# Minibinder substitutions against tubulin-specific chaperone A

The target, tubulin-specific chaperone A: MSVATRPTLRDLKIKSGVVKRLFNDERSYQKEVENQQKRIDKLISEGADEHDIAKQKEVLQESLNMIPDCQNRLKEAHKELQKCLENKDESWEGTEELKQAEEISEQVSKRNAN

The starting binder: SRLERERREAIELVAAALDEGVEREMDVDEVVEAAYAKLRAGGLGIGAFRRIVFEVVSQMDAYQLNPGLEMKETLKRTKADLLKLLQ

The predicted pose of the binder on its target:
Amino acid sequence: MSVATRPTLRDLKIKSGVVKRLFNDERSYQKEVENQQKRIDKLISEGADEHDIAKQKEVLQESLNMIPDCQNRLKEAHKELQKCLENKDESWEGTEELKQAEEISEQVSKRNAN
Amino acid sequence: SRLERERREAIELVAAALDEGVEREMDVDEVVEAAYAKLRAGGLGIGAFRRIVFEVVSQMDAYQLNPGLEMKETLKRTKADLLKLLQ
């Protein structure tokens, strides 16, 4: 039997929502990293204890590790969404679900191009 | 340790958000916002538990692909999975 059963409009809606969430999460993680870097720079400029600075650098590294994990999951989720779009049903034309799915897929593709 | 205590507290707060979602018939996005609101109110750093919320969302999304599960059941199963991390 085919593991590639035809996707439903519900499947499309769920998968596009996952992609959209991961796309937004990546931006949120990057902003958090920026804020943590500013915090570390401030501690250094204030002459904070080097053990405190080292602890903050460890926290920063943990936050930095979240970004590639999110990117990998976004890549896989985007592939799944693209498979749905390649197998779309003509009855989906004009639906909001299809419009949103194509928009988020294009946004992710544009970000990946540059 | 302090990190382990904060992690347990974060798990319990996210579980409470899932309970709220069951009670108020919330969708995935509403549960996520409730989870972050509870974490902020508890004074926990957002970065320390983004991993927990990230994994909970992934689990809810996986359960949603099962057409036989209503949202309440999705949330209940997600909570059960989350609480296993405390054992």

All structures and shifts in binding described here were computed, and none was checked by experiment.

## Helix 4 and the contact face of helix 3

Step 1, L83K, was expected to leave binding about the same. Neither leucine nor lysine at this site in binder helix 4 made steady contact with the target, and the starting design remained the running best.

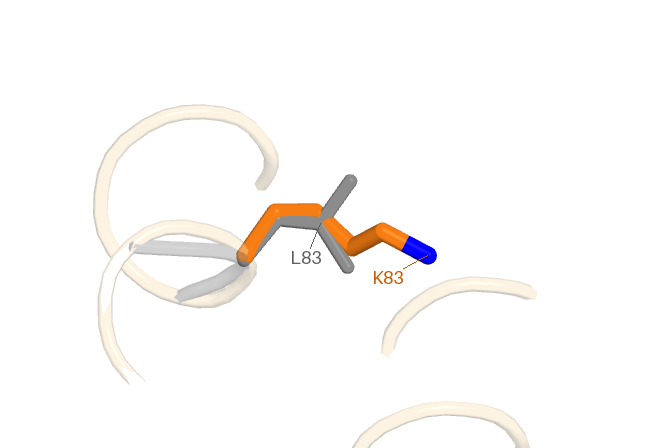
L83K, with the old binder laid onto the new pose, the old side chain gray and the new one orange; target residues, blue in close-ups, are too distant to appear. Here and below, any dashes link polar atoms that lie close in one sampled model; the text counts only contacts that most of the models share.

Step 2, R51G+L65V, was expected to hurt greatly. In binder helix 3, Arg51 had rested against target Met66 and formed a salt bridge with Asp69, while binder Leu65 had covered target Ile14. Both side chains became smaller, but the variant could not be placed reliably, and neither substitution could be singled out.

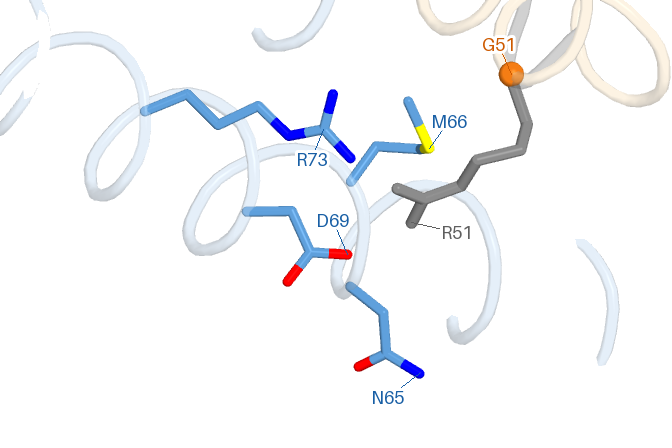
R51G, laid onto the earlier pose, with target Asn65, Met66, Asp69 and Arg73.

In step 3, F54Q+L65S was predicted to hurt badly. Binder Phe54, also in helix 3, had nestled among target Leu22, Met66, Cys70 and Arg73. No dependable complex emerged, plausibly because polar side chains had replaced two hydrophobic ones.

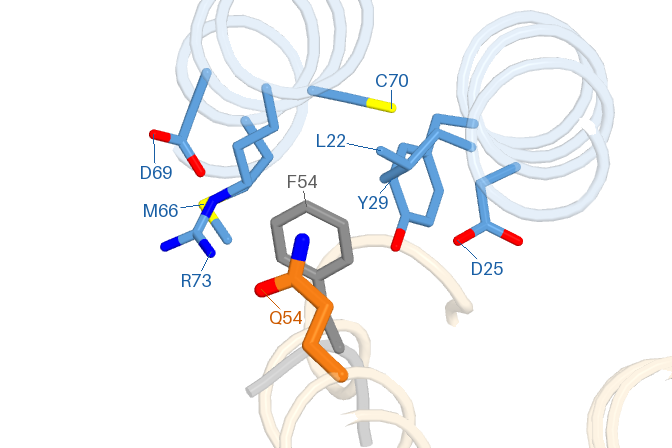
F54Q beside target Leu22, Met66, Cys70 and Arg73.

Step 4 tried F54D+Q64W, also expected to hurt severely. The binding geometry was again uncertain. Burying aspartate's charge at the Phe54 site would probably be costly, though bulky tryptophan could also have disturbed the backbone hydrogen bond between binder Gln64 and target Arg10.

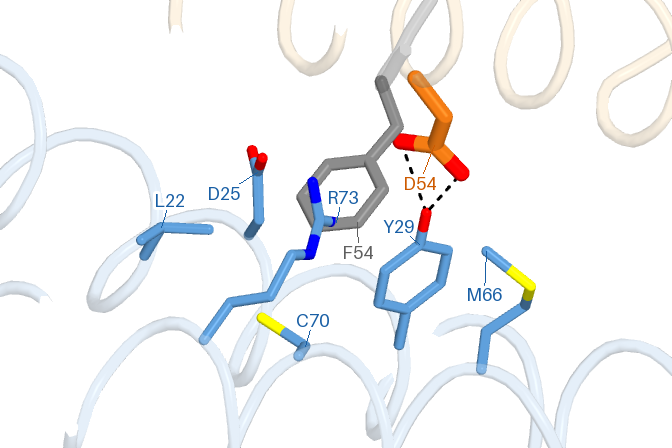
F54D among target Leu22, Tyr29, Met66 and Arg73.

## Helix 1 and the near end of helix 3

L3D+G47P, in step 5, was expected to help. Binder Gly47 had only grazed target Glu32, whereas proline settled against it and may also have stiffened the backbone. In helix 1, Asp3 just reached target Lys55, where leucine had made no lasting contact. Either could have been responsible, and both entered the running best.

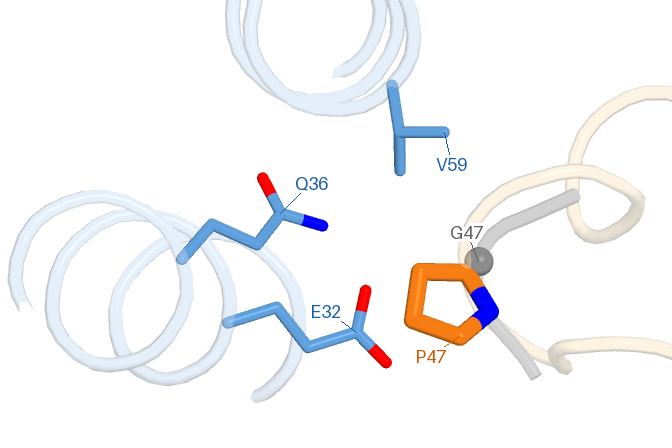
G47P near target Glu32, Gln36 and Val59.

## Helix 2 and the middle of helix 3

Step 6, D29Y+R51K, was predicted to hurt greatly. Asp29 in binder helix 2 had formed a salt bridge with target Arg21, and binder Arg51 had been pairing with both target Glu62 and Asp69. Tyrosine removed a charge and lysine offered fewer hydrogen-bonding arrangements, but no trustworthy pose showed what followed.

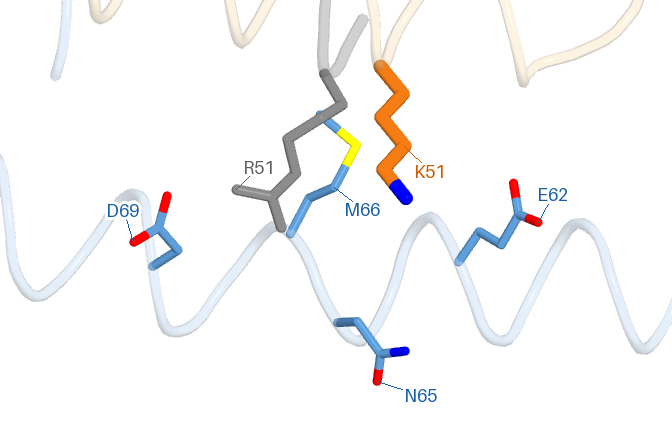
R51K with target Glu62, Asn65, Met66 and Asp69.

For step 7, V28W+Q64H, the expectation was again that it would hurt badly. Binder Val28 had brushed target Arg21, and binder Gln64 had engaged target Arg10 and Ile14. The new rings may have fitted poorly, although the complex was too uncertain to tell.

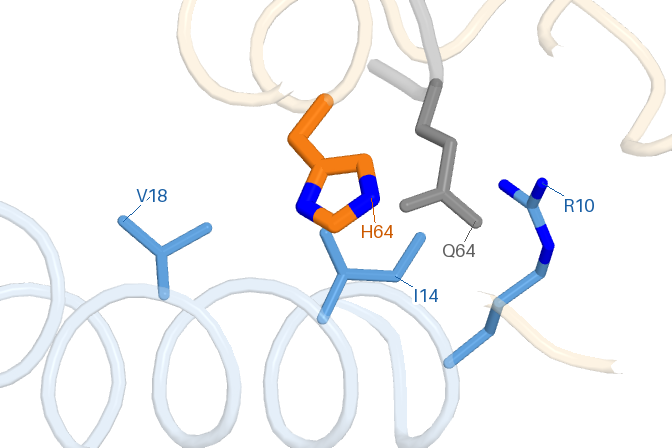
Q64H beside target Arg10, Ile14 and Val18.

Step 8 made F54Q alone, which was expected to hurt severely. Glutamine only skimmed the target patch that phenylalanine had filled, and the hydrogen bond from binder Ser58 to target Arg73 disappeared, as did the contact of binder Gln64 with target Ile14. The ring therefore seemed to anchor the helix, supporting contacts several turns away.

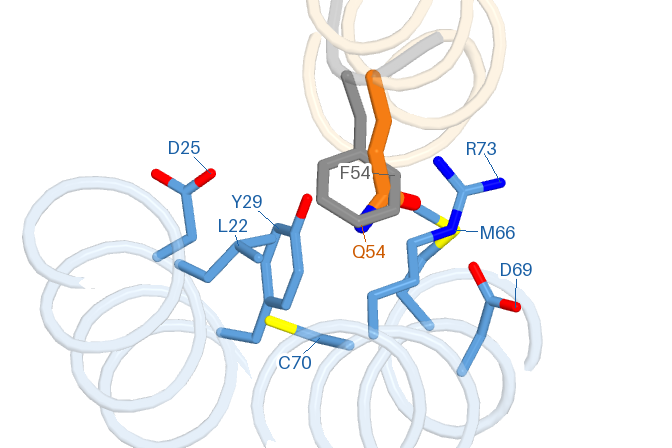
F54Q with target Leu22, Tyr29, Met66 and Arg73.

Step 9 brought R51V+Q64F, predicted to hurt a great deal. Valine could not reproduce binder Arg51's salt bridges, and phenylalanine changed the side chain facing target Ile14. With no credible placement of the variant, their shares of the damage stayed unknown.

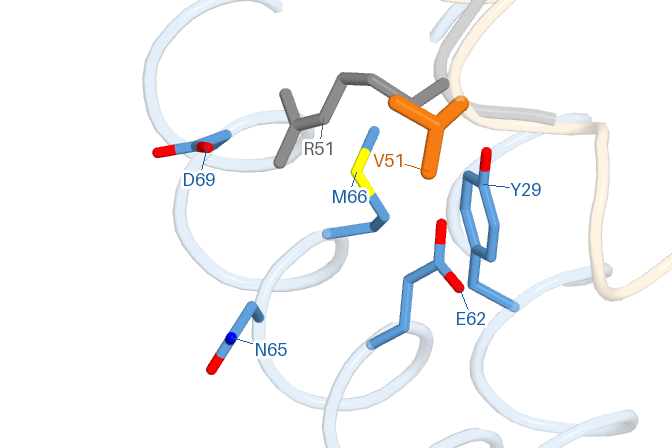
R51V near target Glu62, Met66 and Asp69.

R50Y+S58E, step 10, was expected to hurt greatly. Binder Tyr50 kept arginine's contact with target Tyr29 but lost its salt bridge to Glu32. Binder Glu58 gained a bridge to target Arg73, while binder Arg51 lost its own to target Asp69. The new charge pair apparently could not repay the losses.

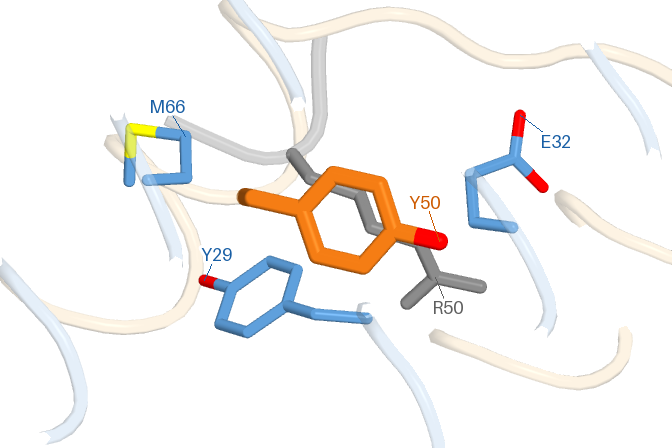
R50Y beside target Tyr29, Glu32 and Met66.

In step 11, P47N+R51K was predicted to hurt badly. Binder Asn47 stayed against target Glu32 and added a hydrogen bond. Binder Lys51 still touched target Met66 but made neither of arginine's salt bridges, suggesting that positive charge alone was not enough there.

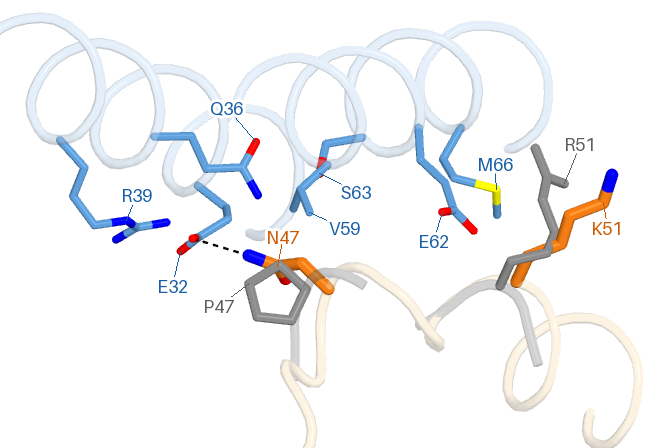
P47N+R51K with target Glu32, Gln36, Glu62 and Met66.

Step 12, F54M+K76A, was expected to hurt, though less drastically. Binder Met54 kept most of the ring's partners but exchanged target Leu22 for Tyr29. Position 76 in helix 4 had no steady contact before or after, so a poorer fit by flexible methionine seemed the likelier cause.

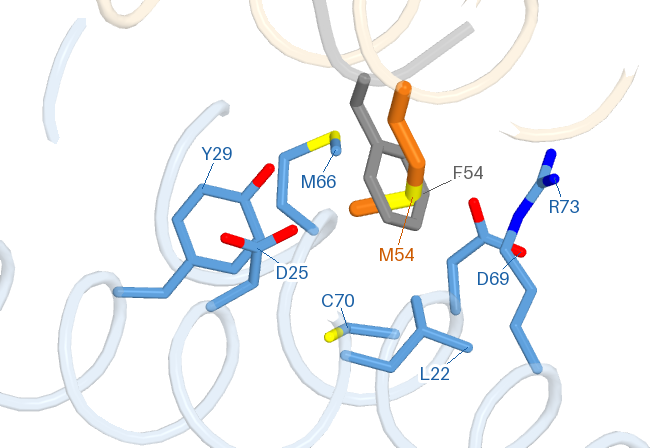
F54M among target Leu22, Tyr29, Met66 and Cys70.

The single substitution S58Q in step 13 was expected to help, and it joined the running best. Serine's hydrogen bond to target Arg73 gave way to a longer side chain lying against that residue. Binder Arg50 also reached target Met66, binder Phe54 reached target Tyr29, and binder Arg51 no longer sat near the like charge of target Arg73. A snugger fit may have outweighed the lost bond.

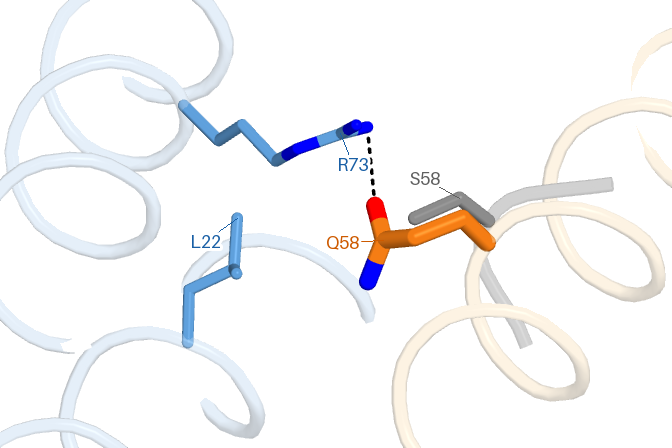
S58Q near target Leu22 and Arg73.

## The salt bridges and the aromatic site

Step 14, D61E+L69F, was predicted to hurt severely. In binder helix 3, Glu61 preserved aspartate's contact with target Val18 and its salt bridge to Arg21. In the following loop, Phe69 lost leucine's backbone hydrogen bond to target Arg10, and binder Val28 and Arg50 lost some packing. These changes did not fully explain so large an effect.

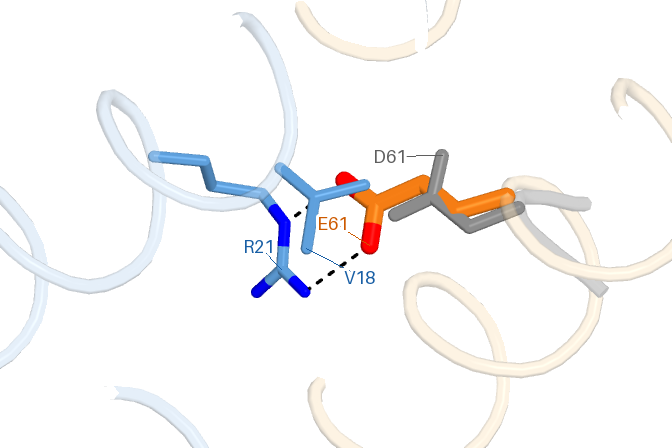
D61E beside target Val18 and Arg21.

D3N+R51A came in step 15 and was expected to hurt. Binder Asp3 had by then formed a salt bridge with target Lys55, which asparagine hardly reached. Binder Ala51 still met target Met66 but could not pair with Glu62 or Asp69. Either lost charge could have mattered.

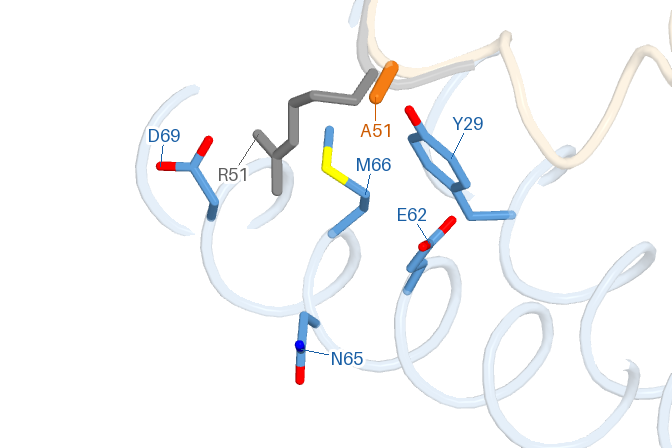
R51A with target Glu62, Met66 and Asp69.

Step 16 combined P47H+F54Y and was likewise predicted to hurt. Binder His47 replaced proline's close fit against target Glu32 and Gln36 with a hydrogen bond to Glu32. Binder Tyr54 hydrogen-bonded to target Asp69 and the Cys70 backbone but left Leu22, while binder Asp3 and Arg51 each lost a salt bridge. The hydroxyl may have competed with binder Arg51 for target Asp69.

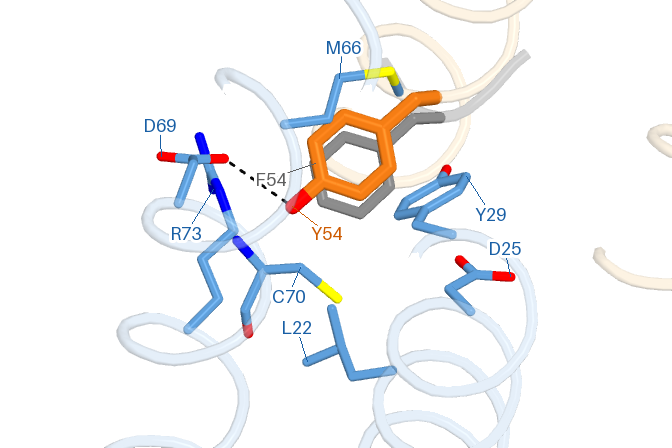
F54Y among target Leu22, Tyr29, Asp69 and Cys70.

In step 17, D29A+R51K was expected to hurt greatly. Binder Ala29 lost the link to target Arg21, and binder Lys51 again touched target Met66 without bridging to Glu62 or Asp69. Losing charge pairs on two helices at once was a plausible cause.

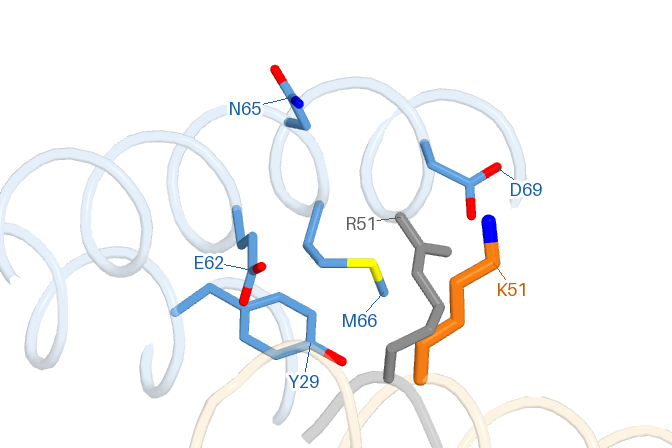
R51K near target Tyr29, Glu62, Met66 and Asp69.

## Helix 2 and the loop

Step 18, V32Q+L69M, was expected to help, and both substitutions were kept. Binder Val32 had made no stable contact, whereas glutamine reached from helix 2 to hydrogen-bond with target Asp25. Binder Met69 retained the backbone bond to target Arg10. The added bond offered an explanation, but neither substitution was tried alone.

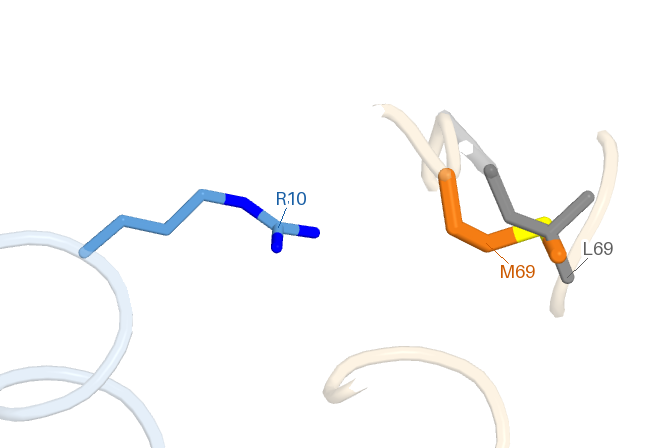
L69M beside target Arg10.

## The whole interface

The overall best carried L3D+V32Q+G47P+S58Q+L69M and was predicted to bind far better than the start, in a confidently modelled complex.

Its sequence: SRDERERREAIELVAAALDEGVEREMDVDEVQEAAYAKLRAGGLGIPAFRRIVFEVVQQMDAYQLNPGMEMKETLKRTKADLLKLLQ

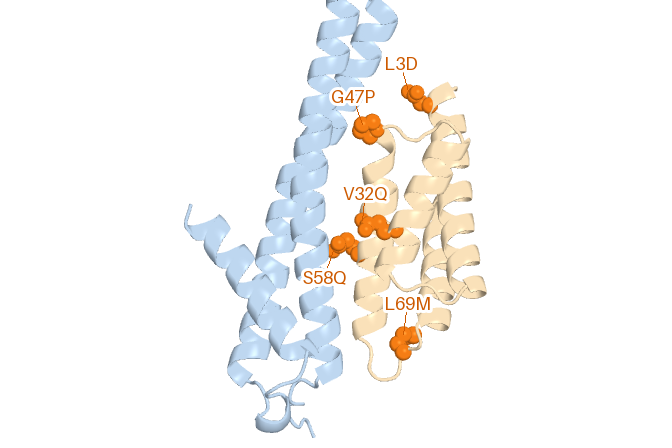
The final complex, with the target pale blue, the binder pale orange and side chains that differ from the start as orange spheres.

The predictions favored an interface built on binder helix 3, with phenylalanine at 54 against target Leu22, Tyr29, Met66, Cys70 and Arg73. Around it they favored complementary charges: binder Arg50 and Arg51 facing target Glu32 and Asp69, binder Asp29 and Asp61 facing target Arg21, and binder Glu55 facing target Arg73. Glutamine was preferred to serine at 58, the only gain traced to a single substitution.

Toward the edges, the favored design kept binder Gln64 and hydrophobic Leu65 against target Ile14, along with backbone hydrogen bonds to target Arg10. Binder Asp3 with Pro47, and Gln32 with Met69, were supported only as pairs.

The predictions argued most directly against glutamine at 54. Every other replacement of binder Phe54, and every replacement of Asp29, Arg51, Gln64 or Leu65, also fared worse, though always alongside another substitution. New hydrogen bonds or salt bridges were not favored when they came at the cost of the aromatic fit or of existing charge pairs.